# Nanobody edits at a loop-rich face of a MaoC dehydratase

The surface that this nanobody covers on its target, a MaoC domain-containing protein dehydratase, is made mostly of loops, with a short piece of helix and a little strand. It offers nonpolar side chains, exposed backbone and several charged groups.

Target sequence: MPPQDKRYFEDLVEGQTFDCGSVAVTKDEMLEFAERYDPQSIHLNEEAAGNSMFGDLIASGWLTCALTTRLLVEGYMNKNATLGGRGMDEIRWHKPVYAGSTLSVTVELVEKDSGRNPAFGHTKVKIVTTNEQGETVLTMYGLGLVEKRKASSE

Starting nanobody: ELQLVESGGGLVQAGGSLTVSCAASGFTLISKPMHWSRQAPGKERELVATIAREGNTNQADTVKGRFTISRDNAKNTLYLQMNSLKPEDTAMYYCARRDGNDSADIYWGQGTQVTVSG

The two are predicted to dock like this:
């Protein structure tokens, strides 16, 4: 039987931080996402975006969330006995994200609540995405469910 | 301290040319898209020209073909070359950068006056 290397609810400690790595933001992905999901001119049309106060094409804020979630999943959630997410709180897009940027994600477990259910507990993580200049471009709080170690039959 | 200081404004006859400059300090120009805007008396401030981080430029339709935005990264200075000037180009000219997504996150210089006579 392969060894279990996932963190269970009991293994998590409030204040723990996780480095979830980095991802490059490409123009092709920005355009594909915006065409499908957020077709504002500042996300699709380089001339319109260049004539805007942003001065250049910018990523949809929802693409920034998607790229952040990919890193969150790979660097944190998949390493836990994760049952799922209950939502994201307090999403804030602080700064524009341009093509060619590198986004880095750090996660802090700010709250864990065992609750009454013997199968899982609730977690709240602060998710911070920064660019290659060290500027915060996105913050949000992830609300999650993590399995407890094998519960009694009842 | 972050500063944007415009200079080079003045009085010029219609059909003439003028270059205005914006010296930046406290940040590197290529780290942010930059732009020139202008405000004529009694009118709203309007975007004139932009330069992206990688150097691509755009101009408002009202100045296309006449105005060119550029920068000298070694001098950390932004320029607006204005050719074929018209009386309607008379305005206070501002350089600016956007620091964040809120409208309050635009950092403006103090402006330089361009007056086109005749």

Every structure and binding outcome here comes from computation, and none from experiment. Residues are numbered sequentially along each chain, without an antibody numbering scheme.

At the start, binder His35, Leu47, Arg98 and Trp108 gather around target Met53. CDR2 lies along target Gly50 to Asp56, CDR3 follows target Trp93 to Lys95, and CDR1 reaches target Glu135. Each candidate is made from the working design, the best so far, and compared with it.

## CDR1 and CDR3 at the target's central loops

Combining P33Y in CDR1 with G100M in CDR3 makes predicted binding weaker. Binder Pro33 rests against target Phe54, Gly55 and Tyr98, while binder Gly100 only grazes target His94, Lys95 and Pro96. Both replacements are larger and may crowd these loops, but the candidate has no reliable pose, and neither edit can be blamed separately.

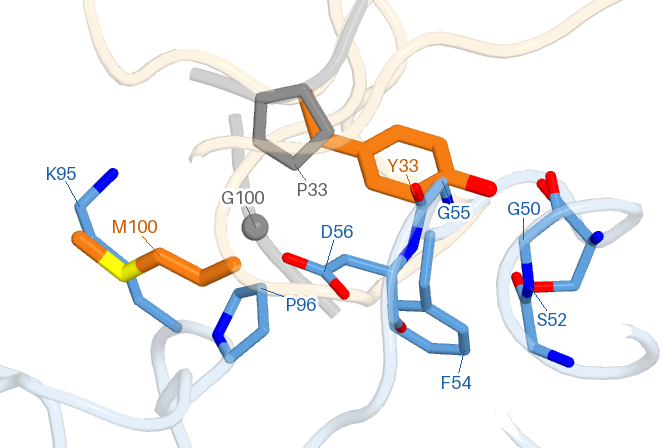
P33Y and G100M laid onto the earlier pose near target Phe54, Gly55, Lys95 and Pro96, with old side chains gray, new ones orange and target residues blue. Only one of the repeated predictions is pictured each time, with dashes for its possible hydrogen bonds; some don't hold up in repeat predictions, and the text doesn't count them.

G100R alone comes out behind in the prediction. Glycine's faint contact with target His94 to Pro96 might suggest spare room, yet the arginine variant cannot be placed with confidence. A long side chain may not fit here, or CDR3 may need glycine's backbone freedom.

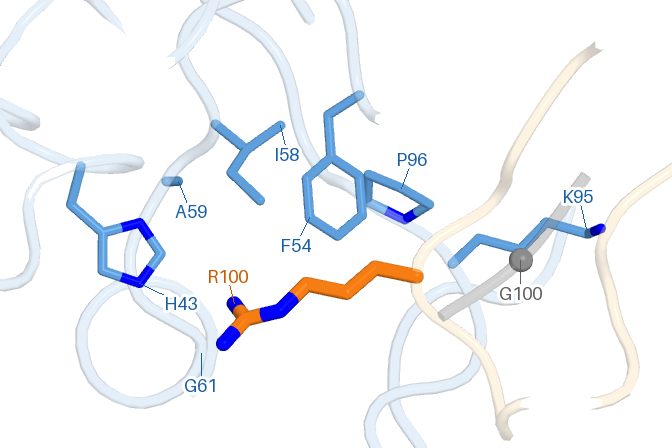
G100R with target Phe54, Ile58, Lys95 and Pro96.

## The helix edge and the middle of CDR3

With N58F in CDR2, predicted binding is much stronger, and the edit joins the working design. The asparagine touches target Gly50 and Asn51, whereas the phenylalanine lies against Glu47 and Gly50. Glycine leaves the helix surface exposed, which plausibly suits a flat ring. Elsewhere, binder His35 and Arg98 gain hydrogen bonds to the backbone of target Met53, although binder Pro33 loses touch with target Phe54.

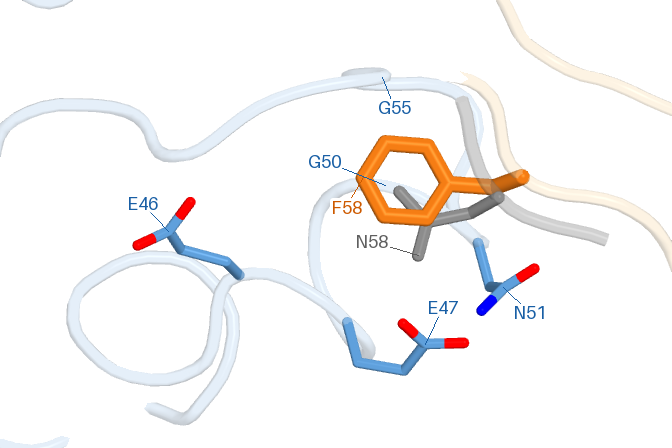
N58F beside target Glu46, Glu47, Gly50 and Asn51.

D99P in CDR3 is expected to hurt badly. Binder Asp99 holds target Lys95 through a backbone hydrogen bond and a salt bridge, while sitting near the like charge of target Glu135. Proline has no charge, lacks an amide hydrogen and restricts the backbone, so it could disrupt this arrangement. The modelled pose is too uncertain to confirm that.

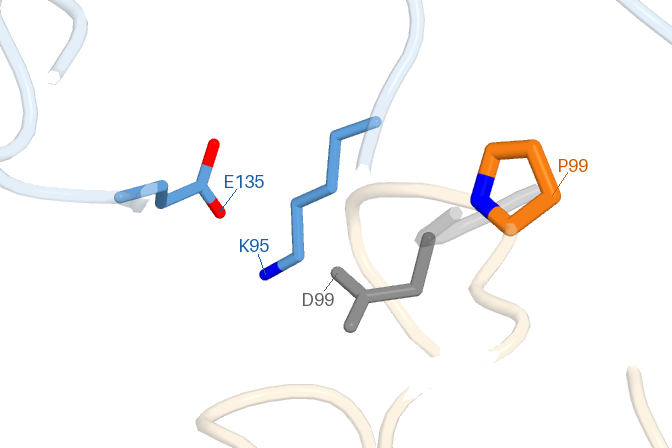
D99P with target Lys95 and Glu135.

Next door, R98W is computed to be strongly unfavorable. Binder Arg98 lies against target Met53 and Phe54 and hydrogen-bonds to the Met53 backbone. No dependable pose emerges with tryptophan, whose rigid ring probably cannot reproduce the reach of a flexible chain with a polar tip.

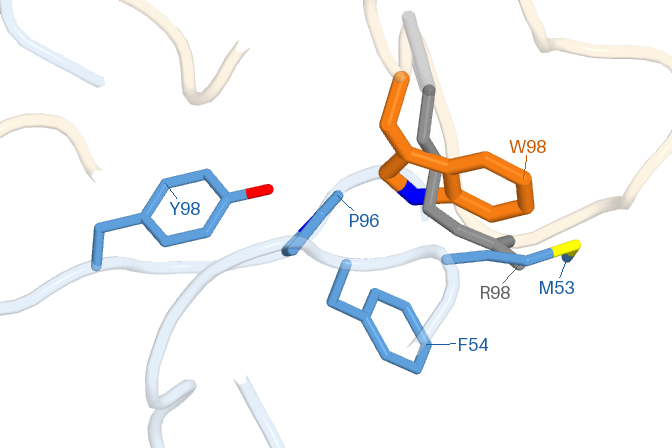
R98W among target Met53, Phe54, Pro96 and Tyr98.

## The polar rim

A52T in CDR2 comes out ahead in the prediction and is carried forward. Alanine and threonine both touch target Asp56. The larger, branched side chain may fill the space more snugly, but the unchanged contacts do not explain the gain.

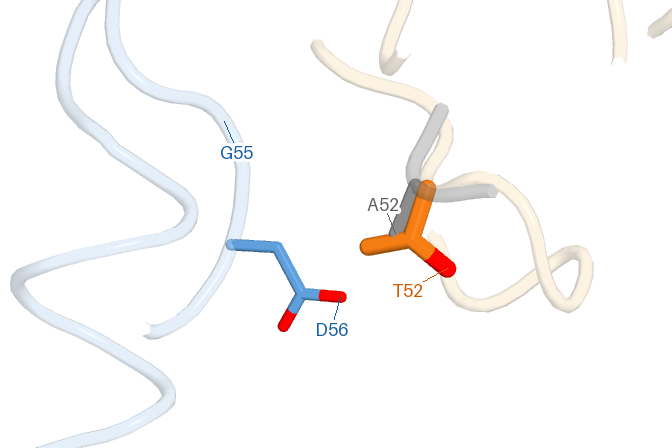
A52T next to target Gly55 and Asp56.

Reversing a CDR3 charge with R97E weakens predicted binding. Neither side chain makes a steady target contact, and the candidate even gains contacts elsewhere, between binder Ser31 and target Gln133 and between binder Arg53 and target Ser101. The cost may be indirect, perhaps from added negative charge near target Glu135 or from altered support for the loop.

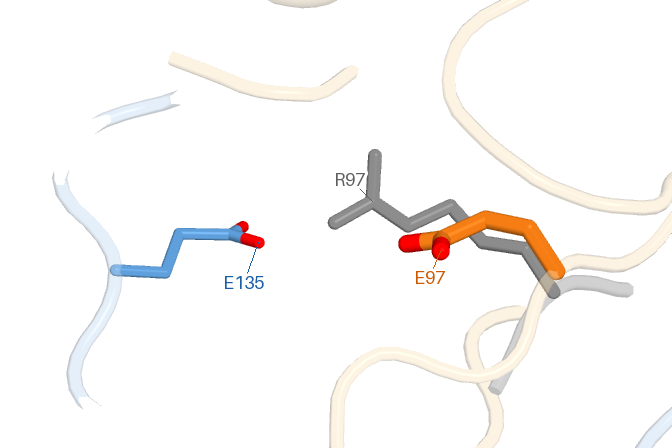
R97E and target Glu135.

S31D in CDR1 leaves predicted binding about the same, so serine stays. Serine just brushes target Gln133, and aspartate meets it more fully. That extra contact brings no hydrogen bond or salt bridge and appears to be worth little.

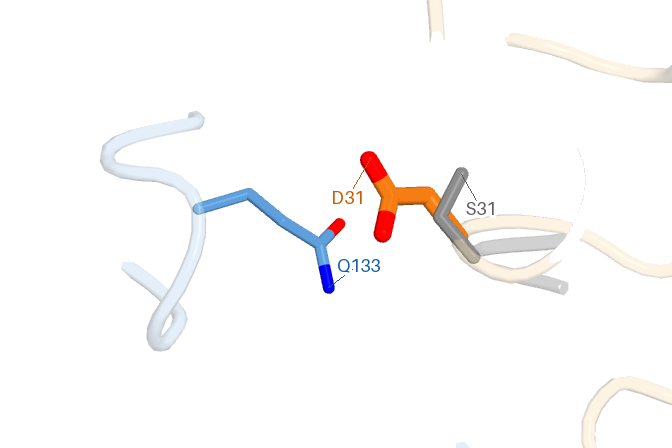
S31D beside target Gln133.

## Around target Gly55 and along Trp93 to Pro96

P33F in CDR1 falls far behind in the prediction. Proline's compact ring sits against target Gly55 and Tyr98, while the phenylalanine candidate has no trustworthy pose. This single edit shows that position 33 is sensitive in its own right, probably because the space is tight or because proline shapes the loop.

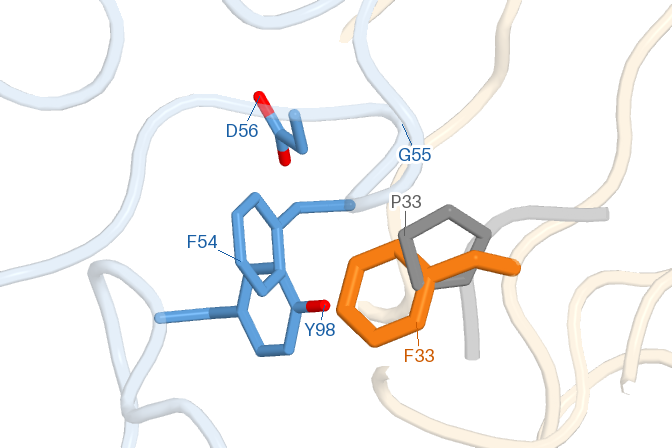
P33F with target Phe54, Gly55, Asp56 and Tyr98.

Predicted binding is much weaker with D99G. Aspartate's backbone hydrogen bond and salt bridge to target Lys95 disappear, and glycine makes no lasting contact. The binder also shifts, and its framework Trp108 leaves target Met53. Together with the proline result, this suggests that position 99 needs a backbone shape that neither glycine nor proline maintains.

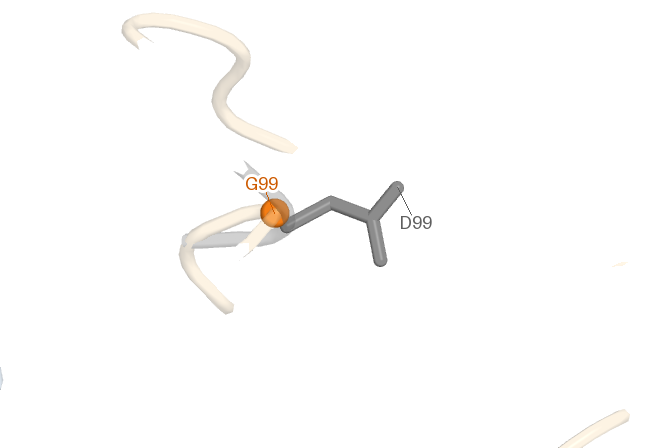
D99G with the old binder laid onto the new pose and no target residue close enough to draw.

N101Y in CDR3 is computed to be roughly neutral and is not kept. Binder Asn101 hydrogen-bonds to the backbone of target Trp93 and pairs backbone to backbone with His94. Tyrosine loses both bonds but spreads over target Phe54 and Trp93 to Pro96. Among other gains, binder Arg97 forms a salt bridge with target Glu135. The added contacts may offset the lost bonds.

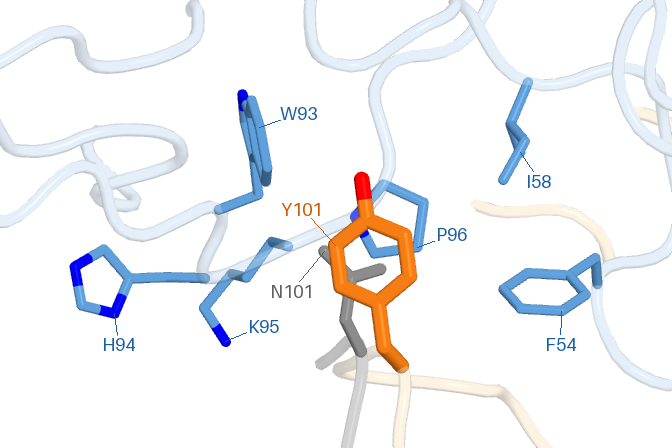
N101Y with target Phe54 and Trp93 to Pro96.

The pair F58Y and N101T comes out about level in the prediction, leaving the working design unchanged. Tyrosine at binder position 58 covers target Glu46, Glu47 and Gly50, as phenylalanine now does. Threonine at 101 preserves both hydrogen bonds and also touches target Pro96. Each replacement seems to retain the useful chemistry, though their separate effects are unknown.

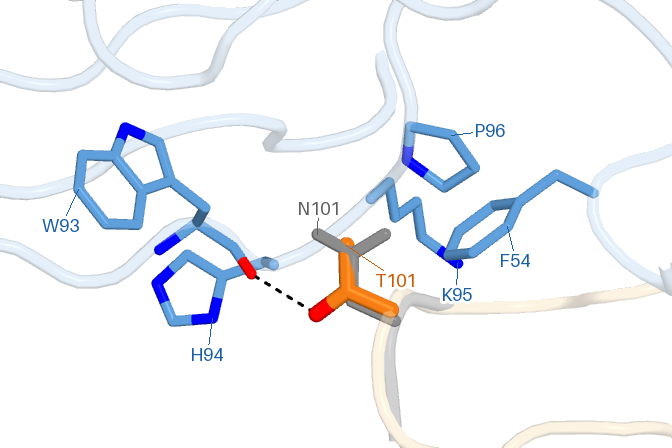
N101T alongside target Trp93, His94, Lys95 and Pro96.

## Target Met53 and the acidic loop

R98Q is expected to hurt by a wide margin. Glutamine still touches target Met53 and Phe54, but arginine's hydrogen bond to the Met53 backbone is gone. Binder His35 and Leu47 also lose their close fit against Met53, and Leu47 parts from target Ser52. Since tryptophan also fares poorly, arginine's length and hydrogen-bonding tip probably organize this whole cluster.

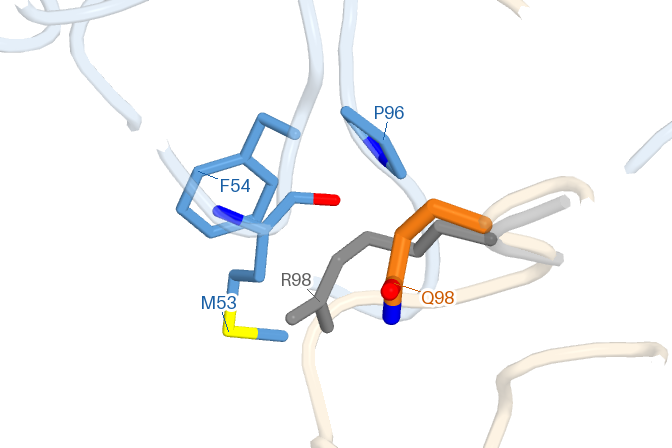
R98Q with target Met53, Phe54 and Pro96.

Together, K32Y in CDR1 and D99K in CDR3 are computed to be favorable, and both enter the working design. Binder Lys32 forms a salt bridge with target Glu135, whereas tyrosine lies against that glutamate and hydrogen-bonds to it. Lysine at 99 keeps the backbone hydrogen bond to target Lys95, giving up aspartate's salt bridge but also its like-charge approach to Glu135. Binder Arg97 now pairs with Glu135, though it sits near the positive charge of target Lys95. A better charge arrangement around Glu135 may explain the gain, but neither edit is tested alone.

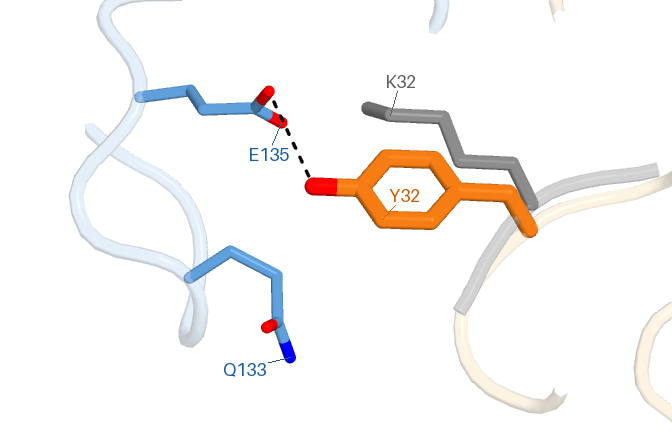
K32Y near target Gln133 and Glu135.

P33R in CDR1 with R53S in CDR2 makes predicted binding far weaker. In the working design, binder Pro33 fits against target Gly55 and Tyr98. Binder Arg53 also touches Tyr98, hydrogen-bonds to target Ser101 and forms a salt bridge with target Glu132. Serine is probably too short to do the same, and arginine at 33 may crowd the interface. The pose is uncertain, and the two effects cannot be separated.

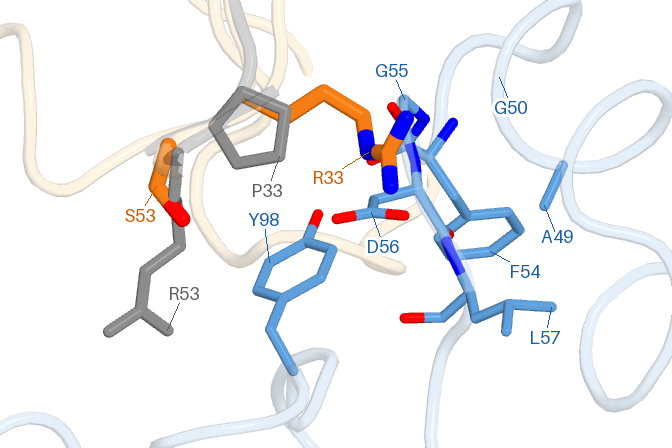
P33R and R53S laid onto the earlier pose near target Phe54, Gly55, Asp56 and Tyr98.

## The whole interface

The best design of the series carries K32Y, A52T, N58F and D99K. Its modelled interface is confident, and its predicted binding is much stronger than that of the start.

Final sequence: ELQLVESGGGLVQAGGSLTVSCAASGFTLISYPMHWSRQAPGKERELVATITREGNTFQADTVKGRFTISRDNAKNTLYLQMNSLKPEDTAMYYCARRKGNDSADIYWGQGTQVTVSG

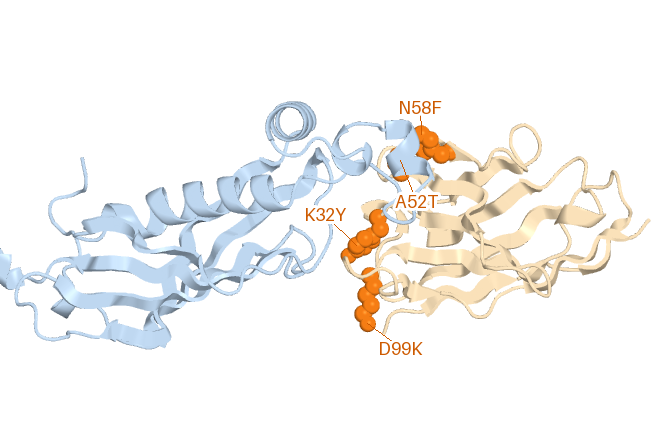
The final complex, with the target pale blue, the binder pale orange and the side chains that differ from the start as orange spheres.

The predictions favor a binder that surrounds target Met53 and hydrogen-bonds to exposed target backbone. Binder Arg98 and His35 contribute to both, with Leu47, Ile106 and Trp108 completing the nonpolar enclosure. In CDR2, they favor an aromatic ring at 58 against the helix and threonine over alanine at 52. Binder Arg53 reaches target Glu132, although its contribution is not isolated.

Along target Trp93 to Lys95, binder position 99 appears to need its backbone hydrogen bond more than a negative charge, and lysine there is favored in combination with Tyr32 at target Glu135. Position 101 is more forgiving, accommodating either small hydrogen-bonding side chains or a broad tyrosine ring.

The edits to avoid, by these predictions, are bulky replacements for binder Pro33 or Gly100, glycine or proline at 99, glutamate at 97, and tryptophan or glutamine in place of Arg98.